Designing a nanobody against a baseplate protein J-like domain

The target is the baseplate protein J-like domain-containing protein of Hadesarchaea archaeon B3_Hades.

Target sequence, possibly a single domain of the protein: MIELYYRILKHDPEGRLVKDTGLIPSHSYVIQFLELIEGFFTQPVERAATDYLGVERAIYRGDRDIVLQGKVSAAVAYSINGIVVGTNAGETAEGNEDYSLDTQIEHSATGEAGKMNYQAVILTAPGVVGPNVDFDVARPFINETDATITVKEIGIQCLHGGVYRHLLLRDVVTAEDVLAGYTLTVVYTLRTTV

Starting nanobody, numbered sequentially along the chain: QVQLVESGGGPVEAGGSLRLSCAASGRGVGKYNLAWFRQAPGKEREFLSVLFGLIGKTSIADSVKGRFTMSRDPAKITVYLQMNGLKPEDTAVYYCAASDRLGSRYYYLPEEYDDWGQGTQVTVSS

Folding the sequences together gives this model.
């Protein structure tokens, strides 16, 4: 069984750890996750997944060869893919057909109100730890503003074909207040267990 | 500014073990990515391992996986590279490096690291 966990950490501006949730089970794969996985096991001529605007996009395939690419390796400032965070201003519950966060926090490196400095994604290779094989996706977010930003949702978006954003995961989380100058780090762990 | 001081190198016989230490100091160093590289004569610096300070996780290069292990002391100021089953091919200067980039896509590239120690020599005899 493929299990999913998230973990949220906070550090103060001096680099001191002030919160670590540990691994929290996630149950929040959305339909696009399985649609991309189906594409891996099959070679359909045409597959579609809903993008972050609610638009059906054919899964990229130039011919019979599928270029299955759910890119989550995002550079600094690239908030269109990788781990994303949001305020959930609409207070929406998780839904299997969610195609975006409710209210994504956008990127700014210069302290624009309500925005966070998206750092580069960290991807670790799958590794064996006892009975488990883990694959981690992690991302730090810096609050460069002078006000608290409250995070209430997290997720992963991928880039398909380099252009289309597809939500893979969304978790509505206990509100996390990220004070001015603090760093929030989100970790998703994909795990298989014997 | 981060200061890095490596220690623990020296001569060792093939099949032996060494533990290298890197003492890291500086403001905010607990958040930094700390890495081990090595450089054999005439070769480029080779990535060995990294510890991502924010999450406390490590990544290790495939070439040394199973023989080398990276860890951090609980006080977060010293990282270690445990090297087992050493071979003459492991002879190199071993460097500790630090990056204040909190995330990193290319953590295996030397260019990702701004601060470097002076290195410690490991010599593995046959």
């Amino acid at each position: 069984m493929i299990e999913l966990y998230y973990r949220i950490l906070k550090h103060d501006p001096e680099g001191r750890l002030v919160k670590d949730t540990g691994l929290i089970p996630s149950h929040s794969y959305v339909i696009q996750f399985l649609e991309l996985i189906e594409g891996f096991f099959t070679q359909p001529v045409e597959r579609a997944a809903t993008d972050y605007l609610g638009v059906e996009r054919a899964i990229y395939r130039g011919d019979r060869d599928i270029v299955l690419q759910g890119k989550v390796s995002a550079a600094v400032a690239y908030s269109i893919n990788g781990i994303v965070v949001g305020t959930n201003a609409g207070e929406t519950a998780e839904g299997n057909e969610d195609y975006s966060l409710d209210t994504q926090i956008e990127h700014s490196a210069t302290g624009e109100a309500g925005k966070m400095n998206y750092q580069a994604v960290i991807l670790t290779a799958p590794g064996v730890v006892g009975p488990n094989v883990d694959f981690d996706v992690a991302r730090p977010f810096i609050n460069e503003t002078d006000a608290t930003i409250t995070v209430k949702e997290i997720g992963i978006q991928c880039l398909h074909g380099g252009v289309y954003r597809h939500l893979l995961l969304r978790d509505v989380v206990t509100a996390e207040d990220v004070l001015a100058g603090y760093t929030l780090t989100v970790v998703y762990t994909l795990r298989t267990t014997v | 500014q981060v200061q890095l001081v490596e220690s623990g190198g020296g001569p060792v016989e093939a099949g032996g073990s060494l533990r290298l230490s890197c003492a890291a100091s500086g403001r905010g160093v607990g958040k930094y990515n700390l890495a081990w590289f090595r450089q054999a004569p005439g070769k480029e610096r080779e990535f060995l391992s990294v510890l991502f300070g924010l999450i406390g996780k490590t990544s290790i290069a495939d070439s040394v996986k199973g023989r080398f292990t990276m860890s951090r002391d609980p006080a977060k100021i010293t990282v270690y590279l445990q090297m087992n089953g050493l071979k003459p091919e492991d002879t190199a200067v071993y460097y500790c490096a630090a990056s204040d980039r909190l995330g990193s896509r290319y953590y295996y590239l030397p260019e990702e690291y701004d601060d470097w120690g002076q290195g410690t020599q490991v010599t593995v005899s046959s």

Every structure and binding outcome here comes from computational prediction, not from measurement.

Trial 1. The replacement G103N adds a side chain to a CDR3 glycine that lightly brushes target Q119, A120, I122 and P140. Predicted binding is greatly reduced, and the starting design remains the current lead. The variant has no reliable pose, so its contacts are unknown. The loop may lie too close to the target to fit asparagine, or may need a backbone shape that favors glycine.

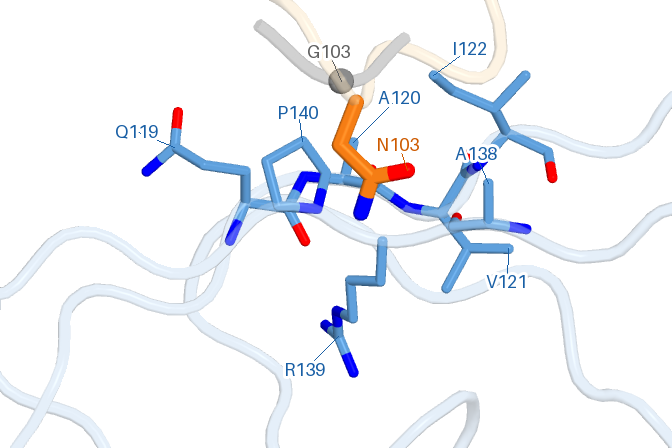
G103N overlaid on the earlier pose, with the old residue gray, the new one orange, and target residues including Q119, A120, I122 and P140 blue. These views use one predicted model apiece and draw its polar contacts as dashes; the text goes by what most predictions agree on, which may be fewer bonds.

Trial 2. In D100N+L102Y+E112A, only binder L102 starts with steady contacts, resting against target P140 and I142. Predicted binding is essentially unchanged, and the replacements are not kept. Y102 retains P140 but loses I142, the other two positions still make no steady contact, and binder G28 gains a backbone hydrogen bond with target E14. The two acidic side chains appear dispensable in this combination.

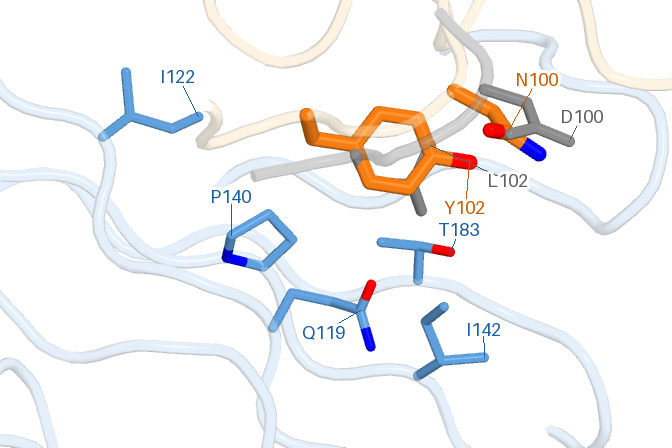
L102Y and D100N, with target Q119, I122, P140, I142 and T183.

Trial 3. F52Q+G103S+S104M changes a CDR2 ring that lies against target I122, together with binder G103 and S104, the latter grazing target A120, V121 and I122. The result is a large predicted loss, and the current lead stays. No dependable pose emerges. Both the removal of a hydrophobic contact and crowding in CDR3 are plausible causes, but this trial cannot separate them.

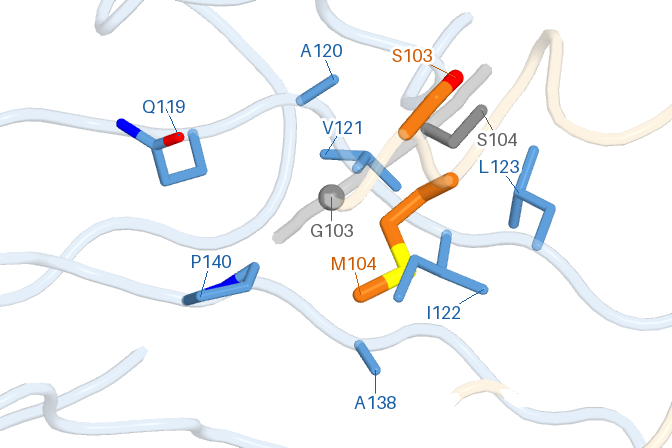
S104M and G103S overlaid on the earlier pose, with target A120, V121, I122 and P140.

Trial 4. Y107M replaces a CDR3 tyrosine that hydrogen-bonds to the backbone of target L123. It is predicted to be harmless, though it is not carried forward. M107 has no steady contact. Among other shifts, binder S104 gains a backbone hydrogen bond with target V121, and binder F52 reaches target T124. Either the tyrosine's bond contributes little or these adjustments make up for it.

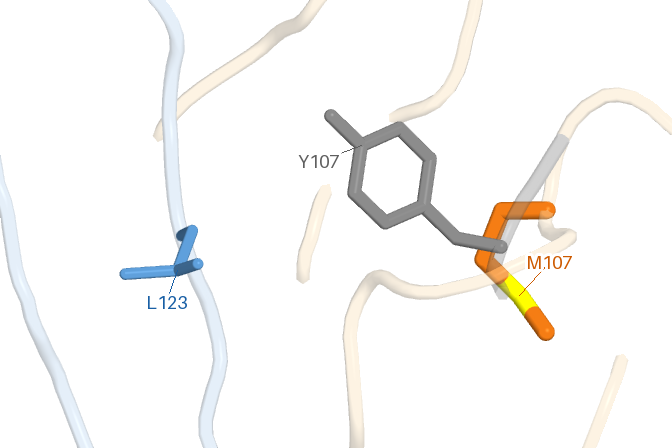
Y107M beside target L123.

Trial 5. G30R+G103L+Y107R alters a CDR1 glycine that skims target G15, the CDR3 glycine beside target I122 and P140, and the tyrosine bonded to target L123. Predicted affinity is far lower, and the set is dropped. The variant cannot be placed reliably. Trial 1 makes G103L the natural suspect, although neither arginine is tested separately here.

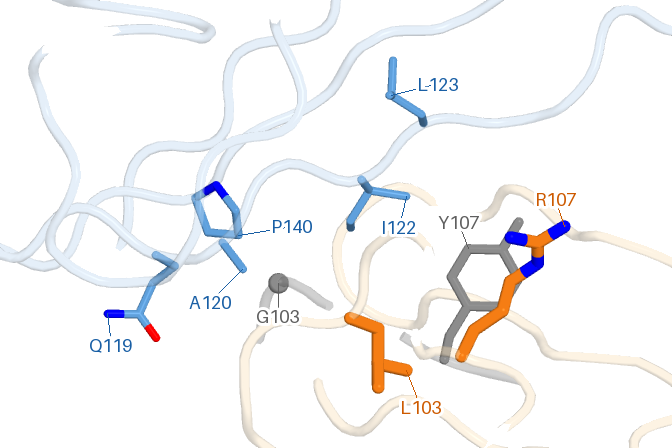
G103L and Y107R overlaid on the earlier pose, with target A120, I122, L123 and P140.

Trial 6. G30R now comes alone, at the glycine that skims target G15. It is predicted to be helpful and enters the current lead. R30 also touches G15 only lightly, so the contacts do not explain the gain. The comparison with trial 5 shows how a useful replacement can be hidden inside an unfavorable combination.

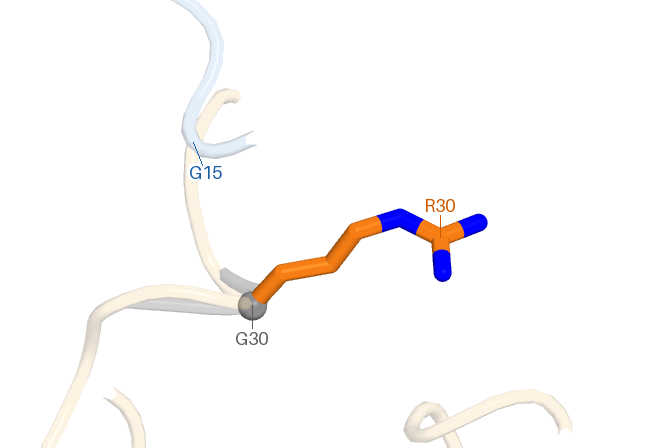
G30R beside target G15.

Trial 7. R27Y replaces a CDR1 arginine that forms a salt bridge with target E14. Predicted binding is about the same, so the current lead keeps R27. The tyrosine packs against E14 instead. Exposed salt bridges often give little net benefit because water solvates the separate charges well, which may be why a ring can stand in.

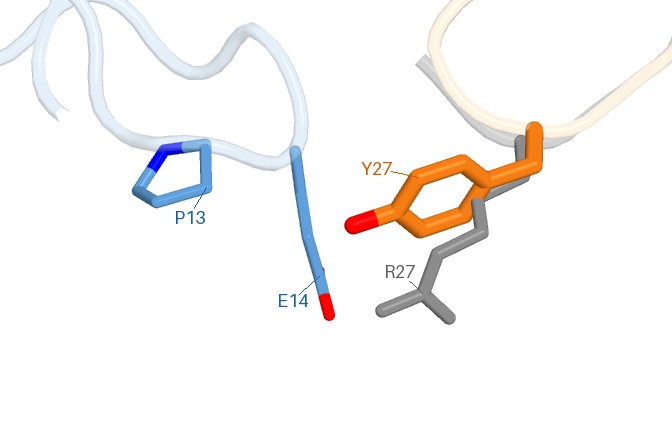
R27Y with target P13 and E14.

Trial 8. G103Y puts an aromatic ring on the glycine next to target Q119, A120, I122 and P140. This is predicted to be very harmful and is discarded. Again there is no trustworthy pose. Since a small amide and a large ring fare alike, the likely requirement is glycine itself, for its size or its backbone freedom.

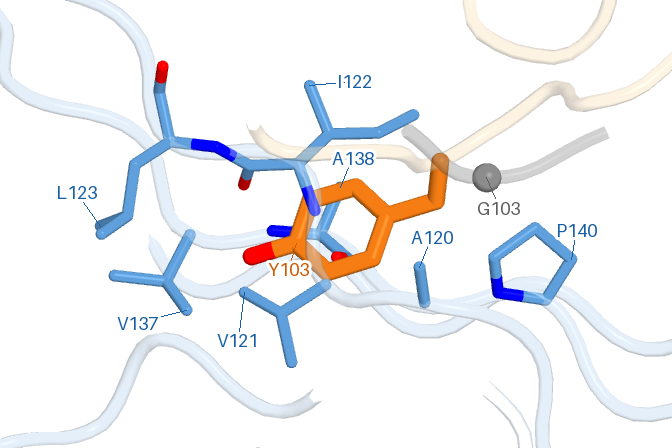
G103Y overlaid on the earlier pose, with target A120, I122, A138 and P140.

Trial 9. F52Y+K57F+Y107T changes the ring on target I122, the CDR2 lysine salt-bridged to target D136, and the tyrosine bonded to target L123. Predicted affinity is lower, and the current lead stands. Y52 keeps I122, F57 lies against target T124, D136 and V187, and T107 makes no steady contact. Binder I55 also loses its backbone hydrogen bond to target R7. Covering an aspartate with a nonpolar ring while removing its charge partner could be costly, but no single replacement is isolated.

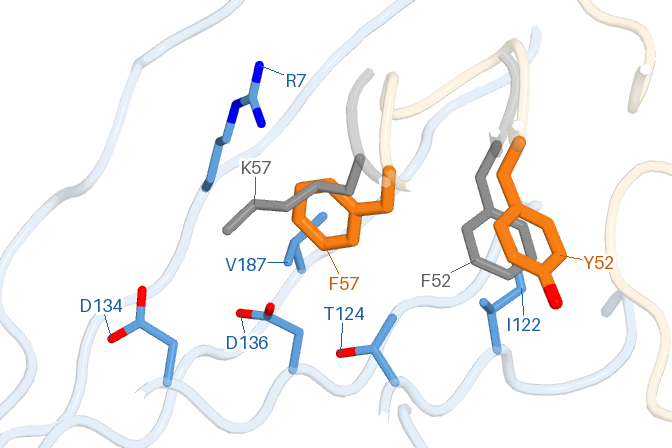
K57F and F52Y, with target R7, I122, T124, D136 and V187.

Trial 10. R27Y+R105L removes two binder arginines: R27 pairs with target E14, while R105 in CDR3 lies along target S73, A74 and A75, near the like charge of target K71. Predicted binding is improved, and both replacements join the current lead. Y27 rests on E14, and L105 keeps the loop contacts while adding target V121. Because R27Y alone is neutral in trial 7, the gain probably comes from R105L, which removes a likely repulsion and brings a nonpolar side chain to a largely nonpolar patch.

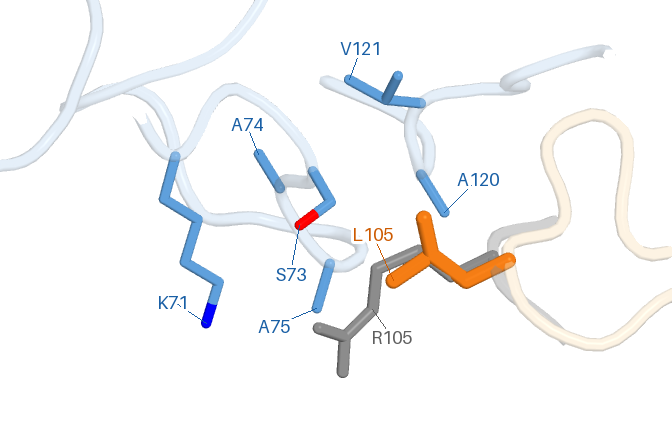
R105L with target K71, S73, A74, A75 and V121.

Trial 11. L105G+Y107G strips away the leucine on target S73, A74, A75 and V121, and a tyrosine that now only grazes target L123. The pair gives a predicted loss and is not kept. G105 forms backbone hydrogen bonds with target V121 and L123, G107 has no steady contact, and binder Y106 settles against target L123 and A125. These additions apparently fail to repay the lost leucine packing or the cost of ordering a more flexible loop.

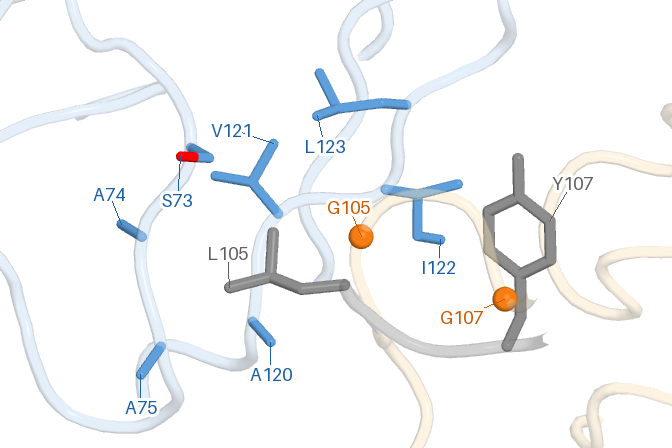
L105G and Y107G, with target S73, A74, A75, V121 and L123.

Trial 12. K31G+L54M+Y106A spans all three CDRs. Binder K31 hydrogen-bonds to the backbone of target P13 and touches G15, binder L54 sits against target H11, P140 and T183, and binder Y106 has no steady contact. Predicted affinity is higher, and all three replacements pass into the current lead. M54 keeps the leucine's partners and adds target T185, G31 just brushes G15, and A106 remains without a steady partner. Binder R30 now approaches target R16 despite their like charges. The longer, flexible methionine may fit this strand surface better, but the credit belongs to the set.

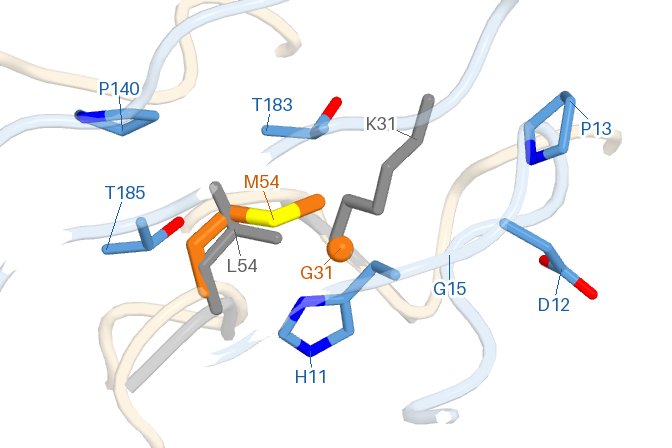
L54M and K31G, with target H11, P13, G15, P140, T183 and T185.

Trial 13. L105I exchanges the leucine, now resting on target S73 and V121, for its isomer. Predicted binding is reduced, so leucine stays. I105 packs against target A75 instead and makes a backbone hydrogen bond with V121. Isoleucine branches closer to the backbone, so the result suggests that shape matters here as well as hydrophobicity.

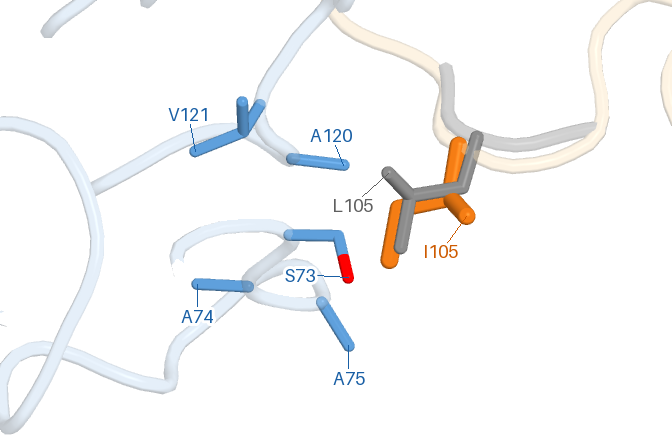
L105I with target S73, A74, A75 and V121.

Trial 14. Y27I+G31T+L102Y changes the ring on target E14, the glycine near target G15, and the leucine on target P140 and I142. The combination is predicted to be very harmful and is set aside. It yields no reliable pose. L102Y is tolerated in trial 2, which points tentatively toward the CDR1 replacements, although the surrounding sequence has changed since then.

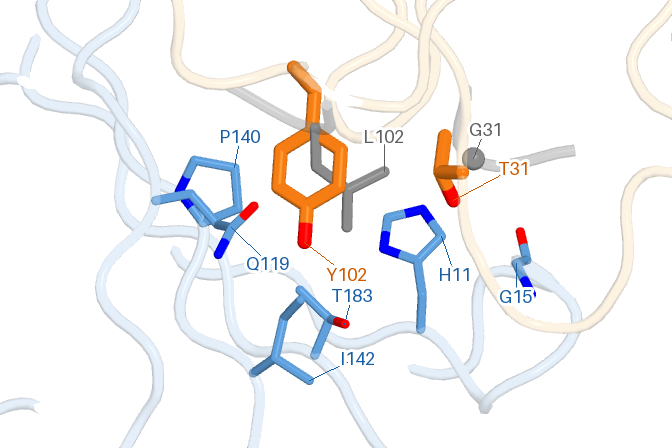
L102Y and G31T overlaid on the earlier pose, with target H11, G15, P140 and I142.

Trial 15. F52Y+G103P alters the ring now lying on target I122 and T124, and the glycine beside target Q119, A120, I122 and P140. A large predicted loss follows, leaving the current lead in place. No pose can be assigned with confidence. F52Y is compatible with a pose in trial 9, so proline, which adds bulk and restricts the backbone, is the likelier cause.

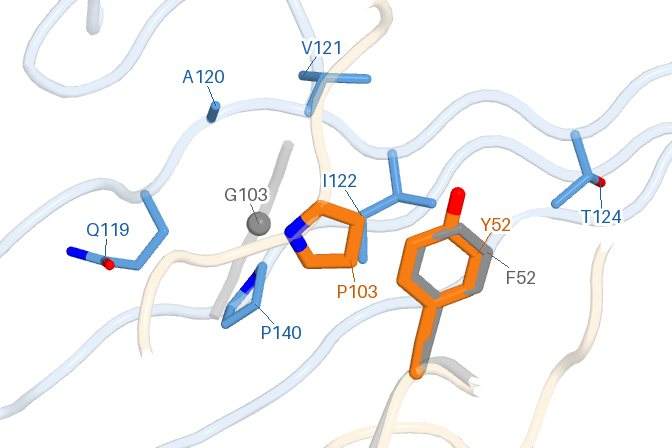
G103P and F52Y overlaid on the earlier pose, with target A120, I122, T124 and P140.

Trial 16. G31Q gives a polar side chain to the CDR1 glycine that brushes target G15. Predicted affinity is much lower, and glycine is retained. Q31 still only grazes G15, but binder R30 loses its packing against target G15 and R16, along with the close approach of like charges. Binder K57 gains packing on target D136. Glycine may let CDR1 take a shape that seats R30. Size alone is an incomplete explanation, since earlier designs accommodate lysine here.

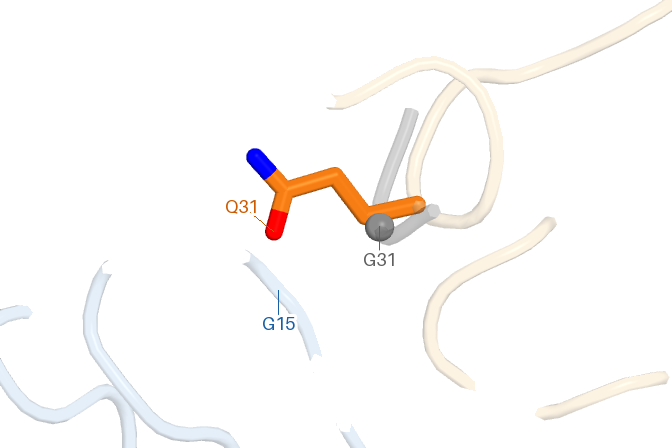
G31Q beside target G15.

Trial 17. G28S+R30Y+S104T replaces a glycine lightly touching target P13 and E14, the arginine against target G15 and R16, and the serine grazing target A120, V121 and I122. Predicted binding is greatly reduced, and none is kept. Y30 retains both partners without the like charge, S28 still brushes E14, and T104 keeps the same light contacts. Such small contact changes do not account for the loss.

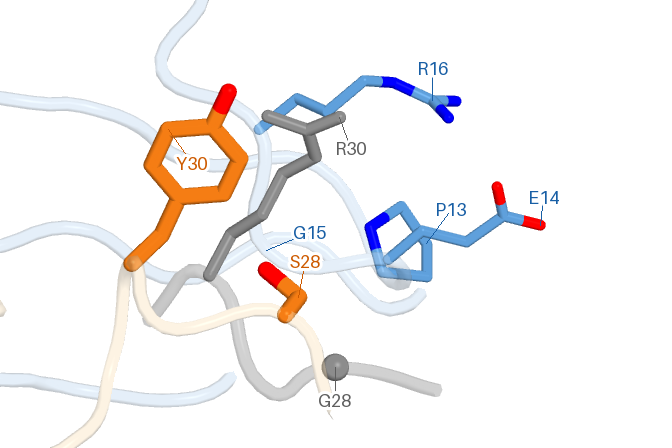
R30Y and G28S, with target P13, E14, G15 and R16.

The best design overall is the one from trial 12, carrying R27Y+G30R+K31G+L54M+R105L+Y106A. Its predicted binding is far better than that of the starting nanobody, and its interface is modelled with confidence.

Final sequence: QVQLVESGGGPVEAGGSLRLSCAASGYGVRGYNLAWFRQAPGKEREFLSVLFGMIGKTSIADSVKGRFTMSRDPAKITVYLQMNGLKPEDTAVYYCAASDRLGSLAYYLPEEYDDWGQGTQVTVSS

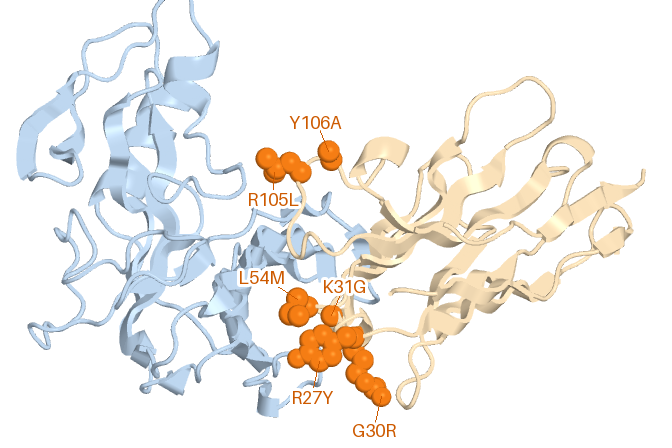
The whole final complex, with the target pale blue, the binder pale orange, and side chains that differ from the start as orange spheres.

The predictions favor a binder that lays hydrophobic side chains across this target's strands. Binder F52 covers target I122 and T124, binder M54 covers target H11, P140, T183 and T185, and binder L102 meets target P140 and I142. Binder I55 rests on target A138 and V187, while its backbone hydrogen-bonds to target R7. Alongside these, binder K57 offers a positive charge to target D136. Several of these residues are never varied alone, so their individual importance is inferred from the modelled contacts.

At binder position 105, the predictions favor leucine against target S73 and V121, over either isoleucine or an arginine close to target K71. In CDR1 they favor R30 with G31 beside target G15 and R16, while position 27 accepts arginine or tyrosine against target E14. The tyrosines at binder positions 106 and 107 appear replaceable.

Above all, the predictions favor keeping binder G103, since every variant that changes it loses a reliable pose. They also argue against glutamine at position 31 and against glycines at both 105 and 107. A residue that hardly touches this target is not necessarily free to change, particularly when it is a glycine in a binding loop.